# Editing a nanobody against an annelid IRF-repeat protein

The target was an IRF tryptophan pentad repeat domain-containing protein from Annelida, possibly a single domain of it.

Target sequence: MLLRPWLELHLETGDVPGLEWVDRSRSMFRILWKHRSKGNWTSLHGAVFVEWAKNTGRYSDNMDSRPNYAHLKTRLRCAINKAPDIEEVESLTNMRAYEPFKVYKFLPKPG

Starting nanobody (VHH) sequence: QVQLQESGGGLVQAGGSLRLSCAASGNTVSSYSMGWYRQAPGKEREFVAAIYSAGITNYADSVKGRFTISRDNAKNTVYLQMNSLKPEDTAVYYCASQIGLYWGQGTQVTVSS

Co-folded model of the target and the binder:
């Protein structure tokens, strides 16, 4: 599934920890963005990156090779950066929050 | 504007039970993730439990099997049922909406030995 349809599906179903609408009427959503090295990091903070990797077929269930969350996070960041219809809302992003997050918005699709 | 008000904290003996409530306004608890965090003195705030809009739940390993998160959509309220309480569960418990986008003021839980 392509990135924007994948995001819209999971934002509507609410089934991916760390991926939620901020205000649905404004087309803004947020993603948890905590560094793995933080002492309060849990699998909750990596869930969105794992689920995106599963969607693209790049997730491994190898128990001896724990997910490289930094790599999975980079892959989602790169996918968003390449999307012309998704922009970060830096004024609402808060990497200093108790649970750090980035906010994004969907832009109007080209007519 | 989202507001979260916790209640139900108090003093309880080890092995006892307590139910925390979080009444939400400005948001619909069935449409967003709701959760509980706790903070003991001198420690970082830690995740306890969450319920997502699809009804999926998630728990910290330290509370699995003892704590249950639930919601009552008609009352717009989320609960944390805490059973088999231990002194280590002593903390201020915070309700959170949208995975920490909004926070309540906290309710103190004290578990005596």
């Amino acid at each position: 599934m392509l990135l924007r349809p994948w995001l819209e599906l999971h934002l509507e179903t609410g089934d991916v920890p760390g991926l939620e609408w901020v205000d649905r009427s404004r087309s803004m959503f947020r993603i948890l963005w905590k560094h793995r090295s933080k002492g309060n990091w849990t699998s909750l903070h990596g869930a969105v990156f794992v689920e995106w990797a599963k969607n693209t077929g790049r997730y491994s269930d190898n128990m001896d090779s724990r997910p490289n969350y930094a790599h999975l996070k980079t892959r989602l960041r790169c996918a968003i950066n390449k999307a012309p219809d998704i922009e970060e809302v830096e004024s609402l992003t808060n990497m200093r929050a108790y649970e750090p997050f980035k906010v994004y918005k969907f832009l109007p699709k080209p007519g | 504007q989202v507001q979260l008000q916790e209640s139900g904290g108090g003093l309880v003996q080890a092995g006892g039970s307590l139910r925390l409530s979080c009444a939400a306004s400005g948001n619909t608890v069935s449409s967003y993730s709701m959760g509980w965090y706790r903070q003991a003195p001198g420690k970082e705030r830690e995740f306890v439990a969450a319920i997502y809009s699809a009804g999926i739940t998630n728990y910290a390993d330290s509370v699995k099997g003892r704590f249950t998160i639930s919601r009552d959509n008609a009352k717009n309220t989320v609960y944390l049922q805490m059973n088999s309480l231990k002194p280590e569960d002593t903390a201020v418990y915070y309700c959170a909406s949208q995975i920490g986008l909004y926070w309540g003021q906290g309710t103190q839980v004290t578990v005596s030995s």

Residues are numbered sequentially along each chain, not by an antibody scheme. Every structure here was computed, and every verdict on binding came from a predicted interface, not a measurement.

The site on the target ran from a helix (L11 to T13) through a loop (G14 to G18) and a strand (E20, W21) into another loop (V22 to R26). It also took in strand residues R30, L32 and F101, helical L44, and loop residues Y98 and E99.

At the start, the binder's CDR1 met the target's E20 and W21, and CDR2 covered D15, P17 and L44. CDR3 reached G18, E20, W21, R30, L32 and F101, while the framework lay against L44, Y98 and E99. Each step edited the incumbent, meaning the best design so far, and was compared with it.

## Step 1: S33K + Y52R

S33K + Y52R on the target: probably a large impairment, by prediction. In the binder, S33 of CDR1 had hydrogen-bonded to target E20, and Y52 of CDR2 had packed on target P17 and L44. The variant could not be placed reliably. Lysine might seem a natural partner for glutamate, but these long, charged side chains may not have fitted. Neither could be blamed alone, and both were dropped.

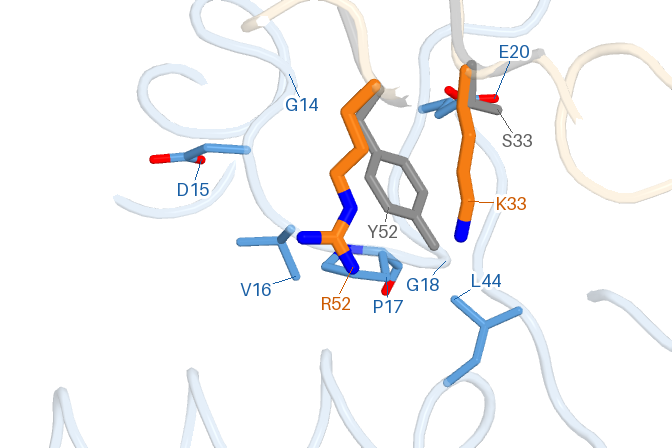
Y52R and S33K laid onto the earlier pose near target P17, E20 and L44, with old side chains gray, new ones orange and target residues blue. The close-ups each come from a single predicted structure, whose polar contacts are dashed; the text goes by what most predictions agree on, which may be fewer bonds.

## Step 2: Y52Q

For binding to the target, Y52Q was predicted to be harmful. Glutamine replaced the ring that had covered target P17 and L44, and no dependable pose emerged. In this background, the binder may have relied on that nonpolar cover. The starting design remained the incumbent.

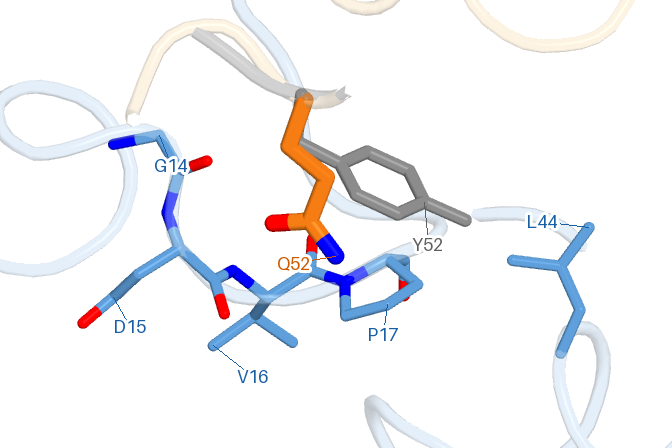
Y52Q laid onto the earlier pose, beside target P17 and L44.

## Step 3: Y52F + I99L

With Y52F + I99L, the binder's predicted hold on the target was tighter. Binder F52 kept a ring against target P17 but left L44. In CDR3, I99 had contacted target G18 and L32 and made a backbone hydrogen bond to R30, whereas L99 lay against L32 and L44.

Binder A54 also gained a backbone-to-backbone hydrogen bond with target G14, and binder N58 reached L44. The hydrophobic side chains may have let the loops settle better, though their shares could not be separated. Both edits were carried forward.

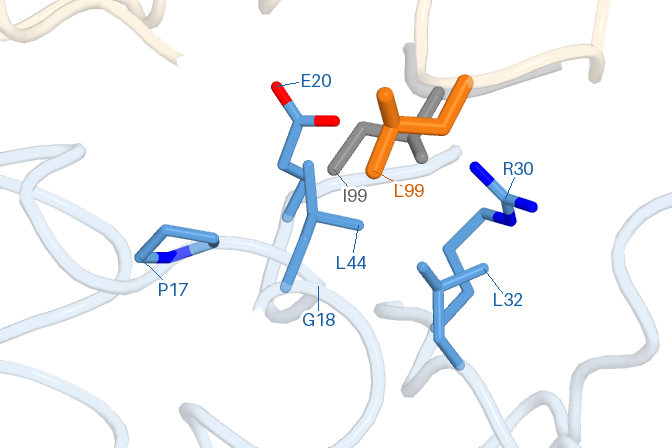
I99L among target P17, G18, R30, L32 and L44.

## Step 4: I56N

I56N on the target: a probable improvement in the modelled binding. In CDR2, isoleucine had simply rested against target D15. Asparagine kept that contact and hydrogen-bonded to the D15 backbone, so an amide plausibly suited this polar spot better.

Binder S53 gained a backbone bond with target G14, while binder Y32 gained packing on D23 and a hydrogen bond to the R24 backbone. The variant became the incumbent.

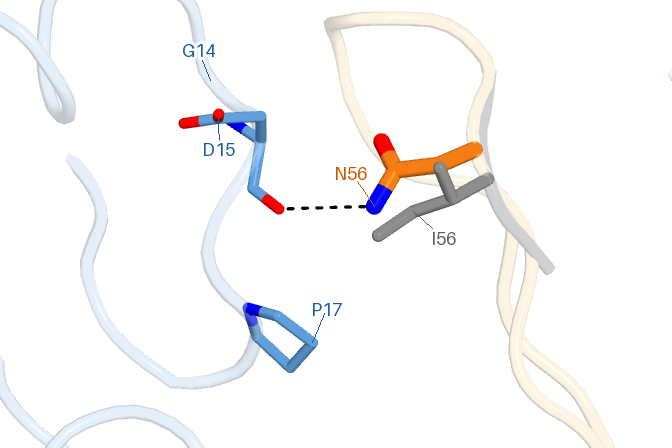
I56N beside target G14, D15 and P17.

## Step 5: S53N

For binding to the target, S53N was computed to be detrimental. Binder S53, in CDR2, had both packed on target G14 and bonded to it backbone to backbone. Asparagine kept only the packing, and giving up the bond with nothing in return was the likely cost. Serine stayed.

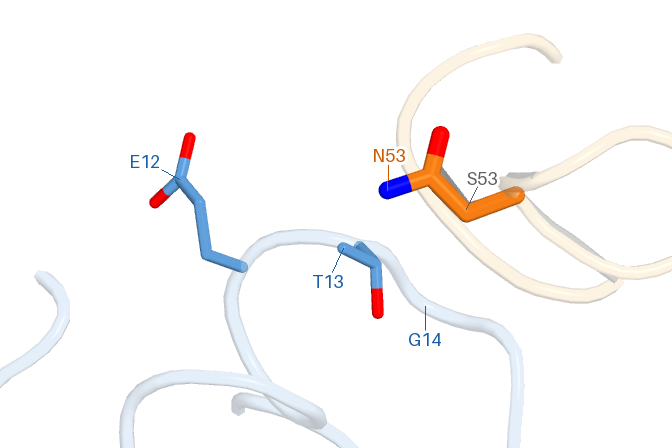
S53N near target E12, T13 and G14.

## Step 6: L101V

The change L101V left the predicted hold neither tighter nor looser. Valine at this CDR3 position lay against target R30 and F101, as leucine had. Binder R45 gained a backbone bond to target Y98, and binder F52 reached L44. Meanwhile, binder Q98 lost its bonds to W21 and R30, and binder L99 left target L32. These shifts may have cancelled out, and the incumbent kept leucine.

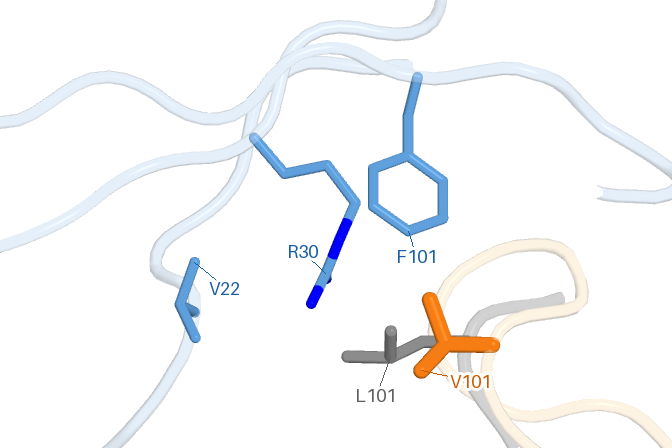
L101V with target V22, R30 and F101.

## Step 7: F52Q + S53R

F52Q + S53R on the target: a predicted improvement. Binder Q52 packed on target P17 as the ring had. Binder R53 preserved serine's contacts with G14 and added hydrogen bonds to the backbone of target L11 and E12. Arginine can reach exposed carbonyls at the end of a helix, which may have outweighed its closeness to the positive target R26.

Binder N27 also bonded to target R24, and binder L99 reached P17. Glutamine at 52 had fared poorly in step 2, so its value apparently depended on the surrounding residues. The pair was carried forward.

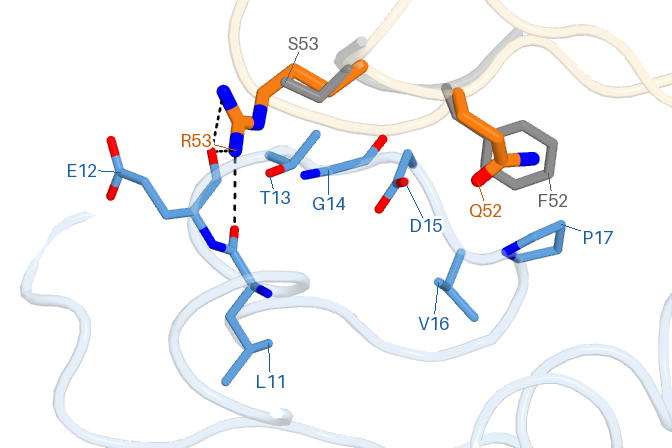
S53R and F52Q along the target stretch from L11 to P17.

## Step 8: Y32L + A54L

For binding to the target, Y32L + A54L was predicted to be very harmful. Binder Y32, in CDR1, had packed on target E20 and D23 and bonded to the R24 backbone, but leucine only grazed E20. At CDR2 position 54, leucine kept alanine's contact with target T13 while losing D15 and the backbone bond to G14.

Binder R53 and N56 lost their bonds to G14 and D15 too. Lost tyrosine contacts, crowding of CDR2, or both could have been responsible. Neither edit was kept.

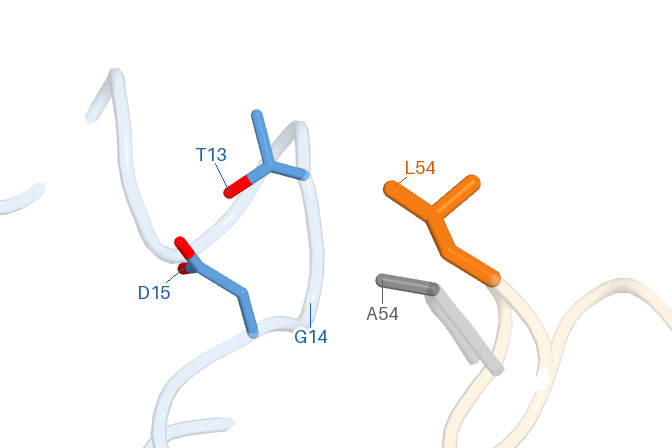
A54L against target T13, G14 and D15.

## Step 9: S31D

With S31D, the computed hold on the target grew tighter. Serine at this CDR1 position had only brushed target E20, whereas aspartate formed a salt bridge with target R24. Binder N27 lost its bond to R24 and binder L99 left L44, but the new charge pair apparently more than compensated. The variant became the incumbent.

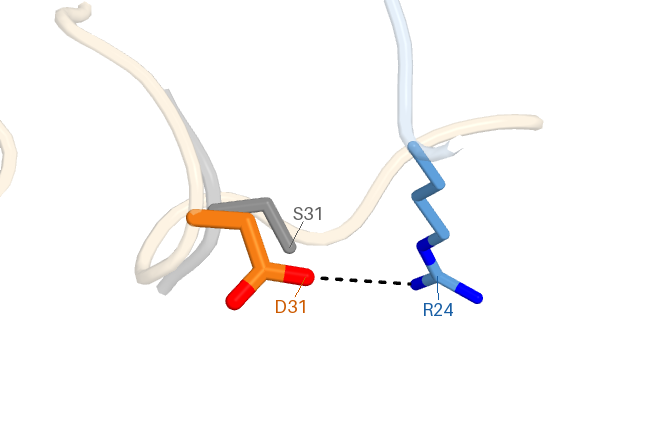
S31D beside target R24.

## Step 10: A54G + T57I

A54G + T57I on the target: a predicted impairment. Binder G54 retained the backbone bond with target G14 but lost alanine's packing on T13 and D15, and binder R53 lost its own bond to G14. Position 57, also in CDR2, had no lasting target contact as either residue. The missing methyl group was the more direct explanation, although an indirect effect of isoleucine remained possible. Both edits were discarded.

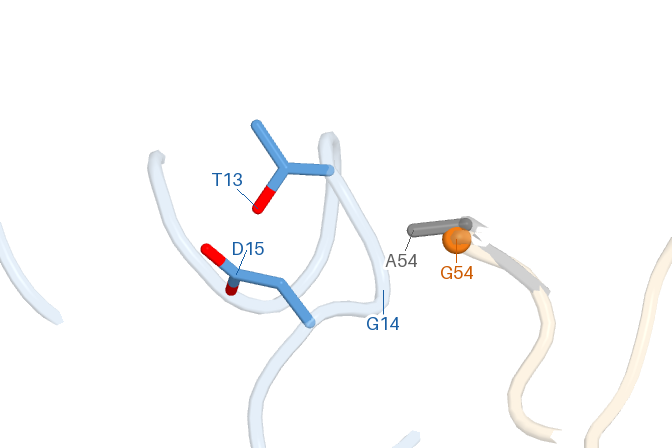
A54G next to target T13, G14 and D15.

## Step 11: Y32D + L99D

For binding to the target, Y32D + L99D was severely harmful in the prediction. No trustworthy pose was obtained. One aspartate replaced the binder's ring beside acidic target E20 and D23, and the other replaced its leucine against nonpolar target P17 and L32. Charge repulsion and burial of a charge were both plausible penalties. The incumbent stood.

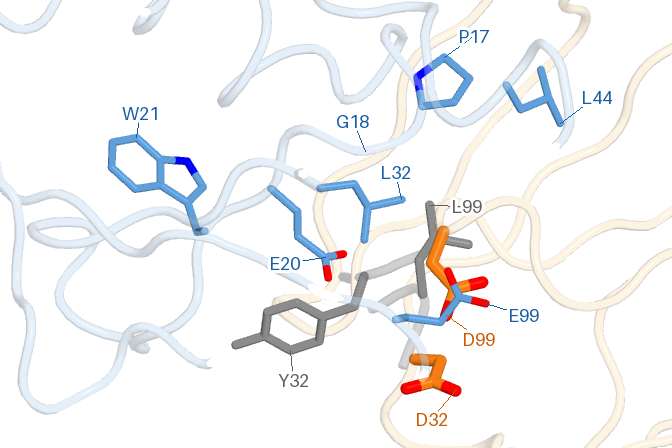
L99D and Y32D with target P17, E20, W21 and L32.

## Step 12: A50L

The change A50L made the predicted hold much looser. Binder A50, in CDR2, had scarcely reached target L44. Leucine packed on both P17 and L44, and binder Q52 gained a bond to the D15 backbone.

However, binder R53 and N56 lost their bonds to target G14 and D15, and binder A54 left T13. The extra bulk seemed to lever CDR2 out of position, showing how added packing can cost more than it brings. Alanine was retained.

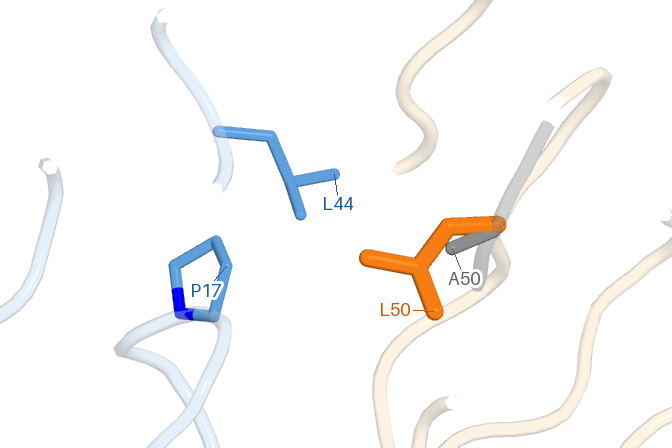
A50L with target P17 and L44.

## Step 13: Q52N

Q52N on the target: a large predicted impairment. Shorter by one methylene, asparagine gave up the packing on target P17 and hydrogen-bonded to the G14 backbone. Binder R53 and A54 both lost their backbone bonds with G14, and A54 left T13. The shorter amide may have competed with its neighbours for G14. The incumbent kept glutamine.

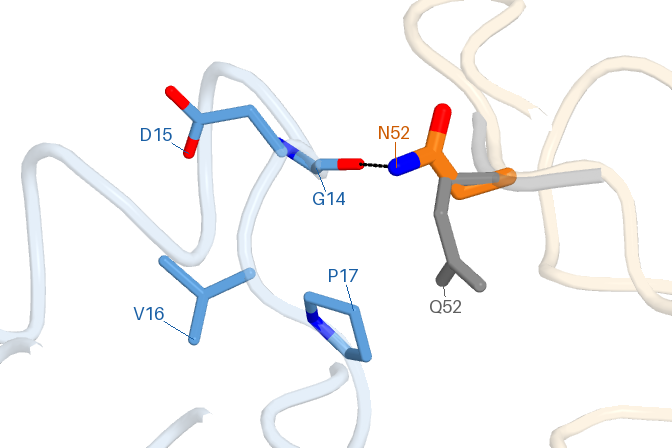
Q52N beside the target loop from G14 to P17.

## Step 14: Y32N + L99R

For binding to the target, Y32N + L99R was expected to be highly damaging. The complex could not be modelled with confidence. Asparagine lacked the reach of the binder's tyrosine toward target D23 and R24, while arginine brought charge to the nonpolar patch at target P17 and L32. With step 11, this suggested that at least one of these binder positions needed its ring or hydrophobic side chain. Both edits were dropped.

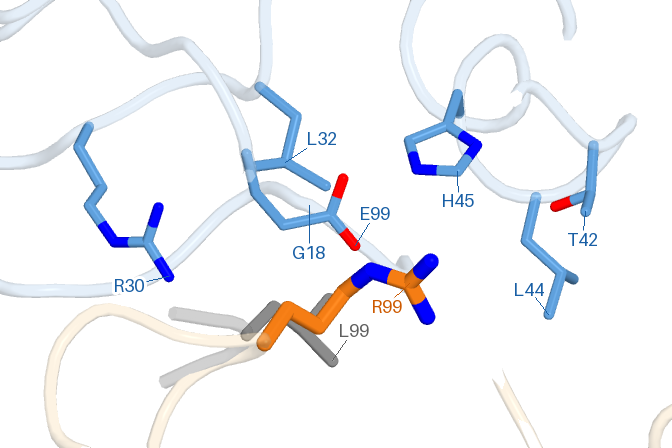
L99R among target G18, R30, L32, L44 and E99.

## Step 15: R53G

With R53G, the modelled hold was looser. Glycine preserved the binder's backbone bond with target G14 but lost the packing there and the bonds to L11 and E12. Binder Y32 also left target E20, while binder L99 regained L44. This single edit suggested that the arginine side chain was worth having despite nearby target R26, and it stayed.

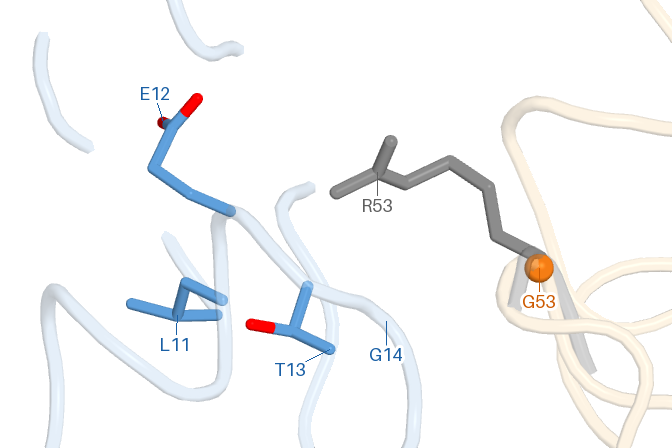
R53G beside target L11, E12, T13 and G14.

## Step 16: T28E + N58K

T28E + N58K on the target: a probable impairment, as computed. Binder T28, in CDR1, had hydrogen-bonded to target R24, but glutamate made no stable contact despite its complementary charge. In CDR2, K58 kept asparagine's packing on target L44 and added packing and a hydrogen bond with S43. The lost R24 bond may have mattered more, though neither edit was tested alone. The incumbent was unchanged.

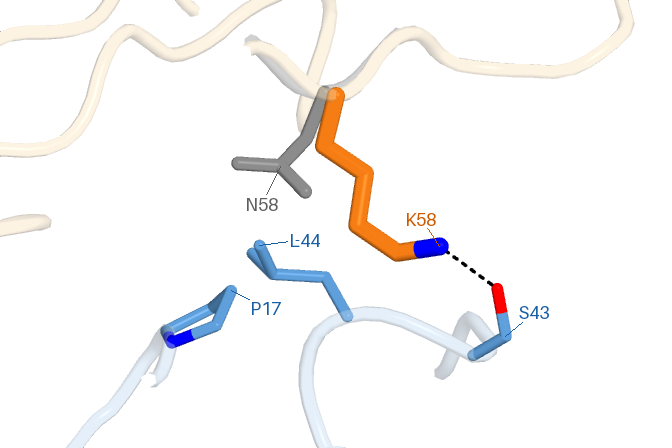
N58K near target P17, S43 and L44.

## Step 17: Q98D

For binding to the target, Q98D was predicted to be harmful. Binder Q98, in CDR3, had packed on target E20 and hydrogen-bonded to the backbone of W21 and V22. Aspartate kept only the backbone bond to target R30 and placed a negative charge near E20. Binder Y32 lost its contacts with E20, D23 and R24 as well. Repulsion and the loss of an amide donor were likely causes, and glutamine was retained.

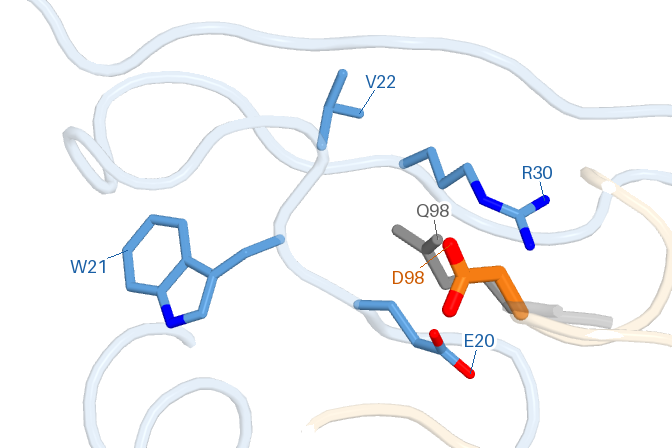
Q98D among target E20, W21, V22 and R30.

## Step 18: R53Y + N58A

The change R53Y + N58A left the predicted hold far looser. Binder Y53 bonded to the target L11 backbone and packed on T13, G14 and E20, but lacked arginine's bonds to E12 and G14. Binder A58 barely reached target L44, where asparagine had packed. Binder Y32 also lost D23 and R24, and binder A54 left T13. A rigid ring may have displaced the loops, with thinner packing at 58 possibly contributing. Neither edit was kept.

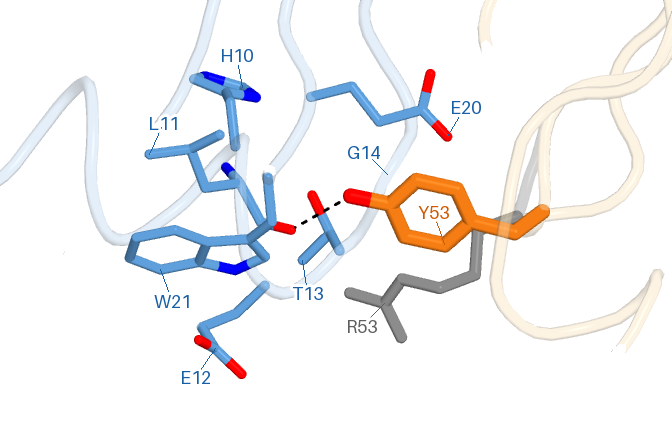
R53Y with target L11, E12, T13, G14 and E20.

## Step 19: R53L + Q98R

R53L + Q98R on the target: a large predicted impairment. Binder L53 kept the contacts with target G14 but could not bond to L11 or E12. Binder R98 still packed on target E20 and bonded through its backbone to R30, yet it lost the bonds to W21 and V22 and brought positive charge close to R30. Binder Y32 lost E20 and R24 too. Both edits removed hydrogen bonds to the target's backbone, which plausibly explained the drop, and both were discarded.

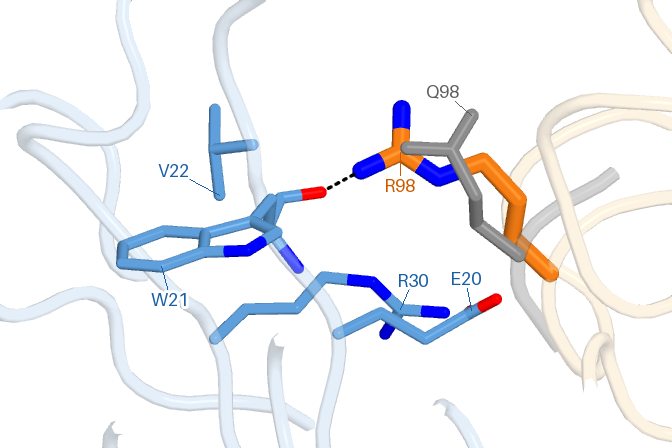
Q98R among target E20, W21, V22 and R30.

## What the predictions favored

The best design overall came from step 9 and carried S31D + Y52Q + S53R + I56N + I99L. Its predicted binding was far better than that of the starting design, with a confidently modelled interface.

Final sequence: QVQLQESGGGLVQAGGSLRLSCAASGNTVSDYSMGWYRQAPGKEREFVAAIQRAGNTNYADSVKGRFTISRDNAKNTVYLQMNSLKPEDTAVYYCASQLGLYWGQGTQVTVSS

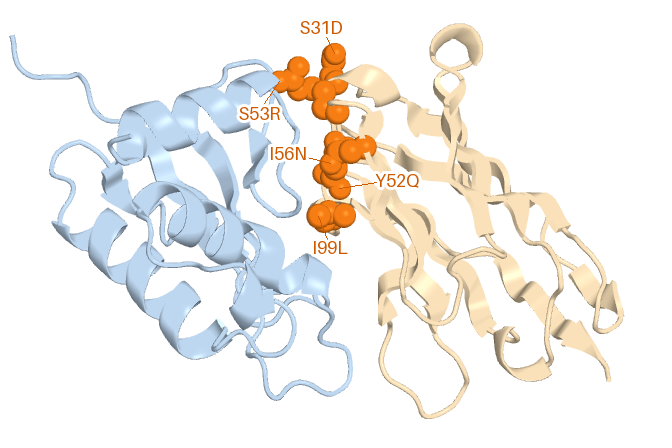
The final complex, with the target pale blue, the binder pale orange and side chains that differ from the start as orange spheres.

Above all, the predictions favored a CDR2 fitted closely to the target's backbone from L11 to D15. That meant a long hydrogen-bond donor, arginine, at binder position 53, a small alanine at 54 and an asparagine at 56. Position 50 did better small, and in this setting 52 did better with glutamine against target P17 than with asparagine.

In CDR1, they favored an acid at 31 to pair with target R24. The best design also retained T28, S33 and Y32 against the target's E20, D23 and R24. In CDR3, they favored a neutral amide at 98 for the target's W21 and V22 backbone, and a hydrophobic residue at 99 against target P17 and L32. Position 101 accepted leucine or valine. The unedited framework supplied further contacts with target N40, L44, Y98 and E99.

The predictions disfavored extra bulk that disturbed CDR2's bonds to target G14 and D15, and charge at binder position 98, between target E20 and R30. Designs that replaced binder Y32 or put a charge at 99 also fared badly, although those edits were only tried in pairs.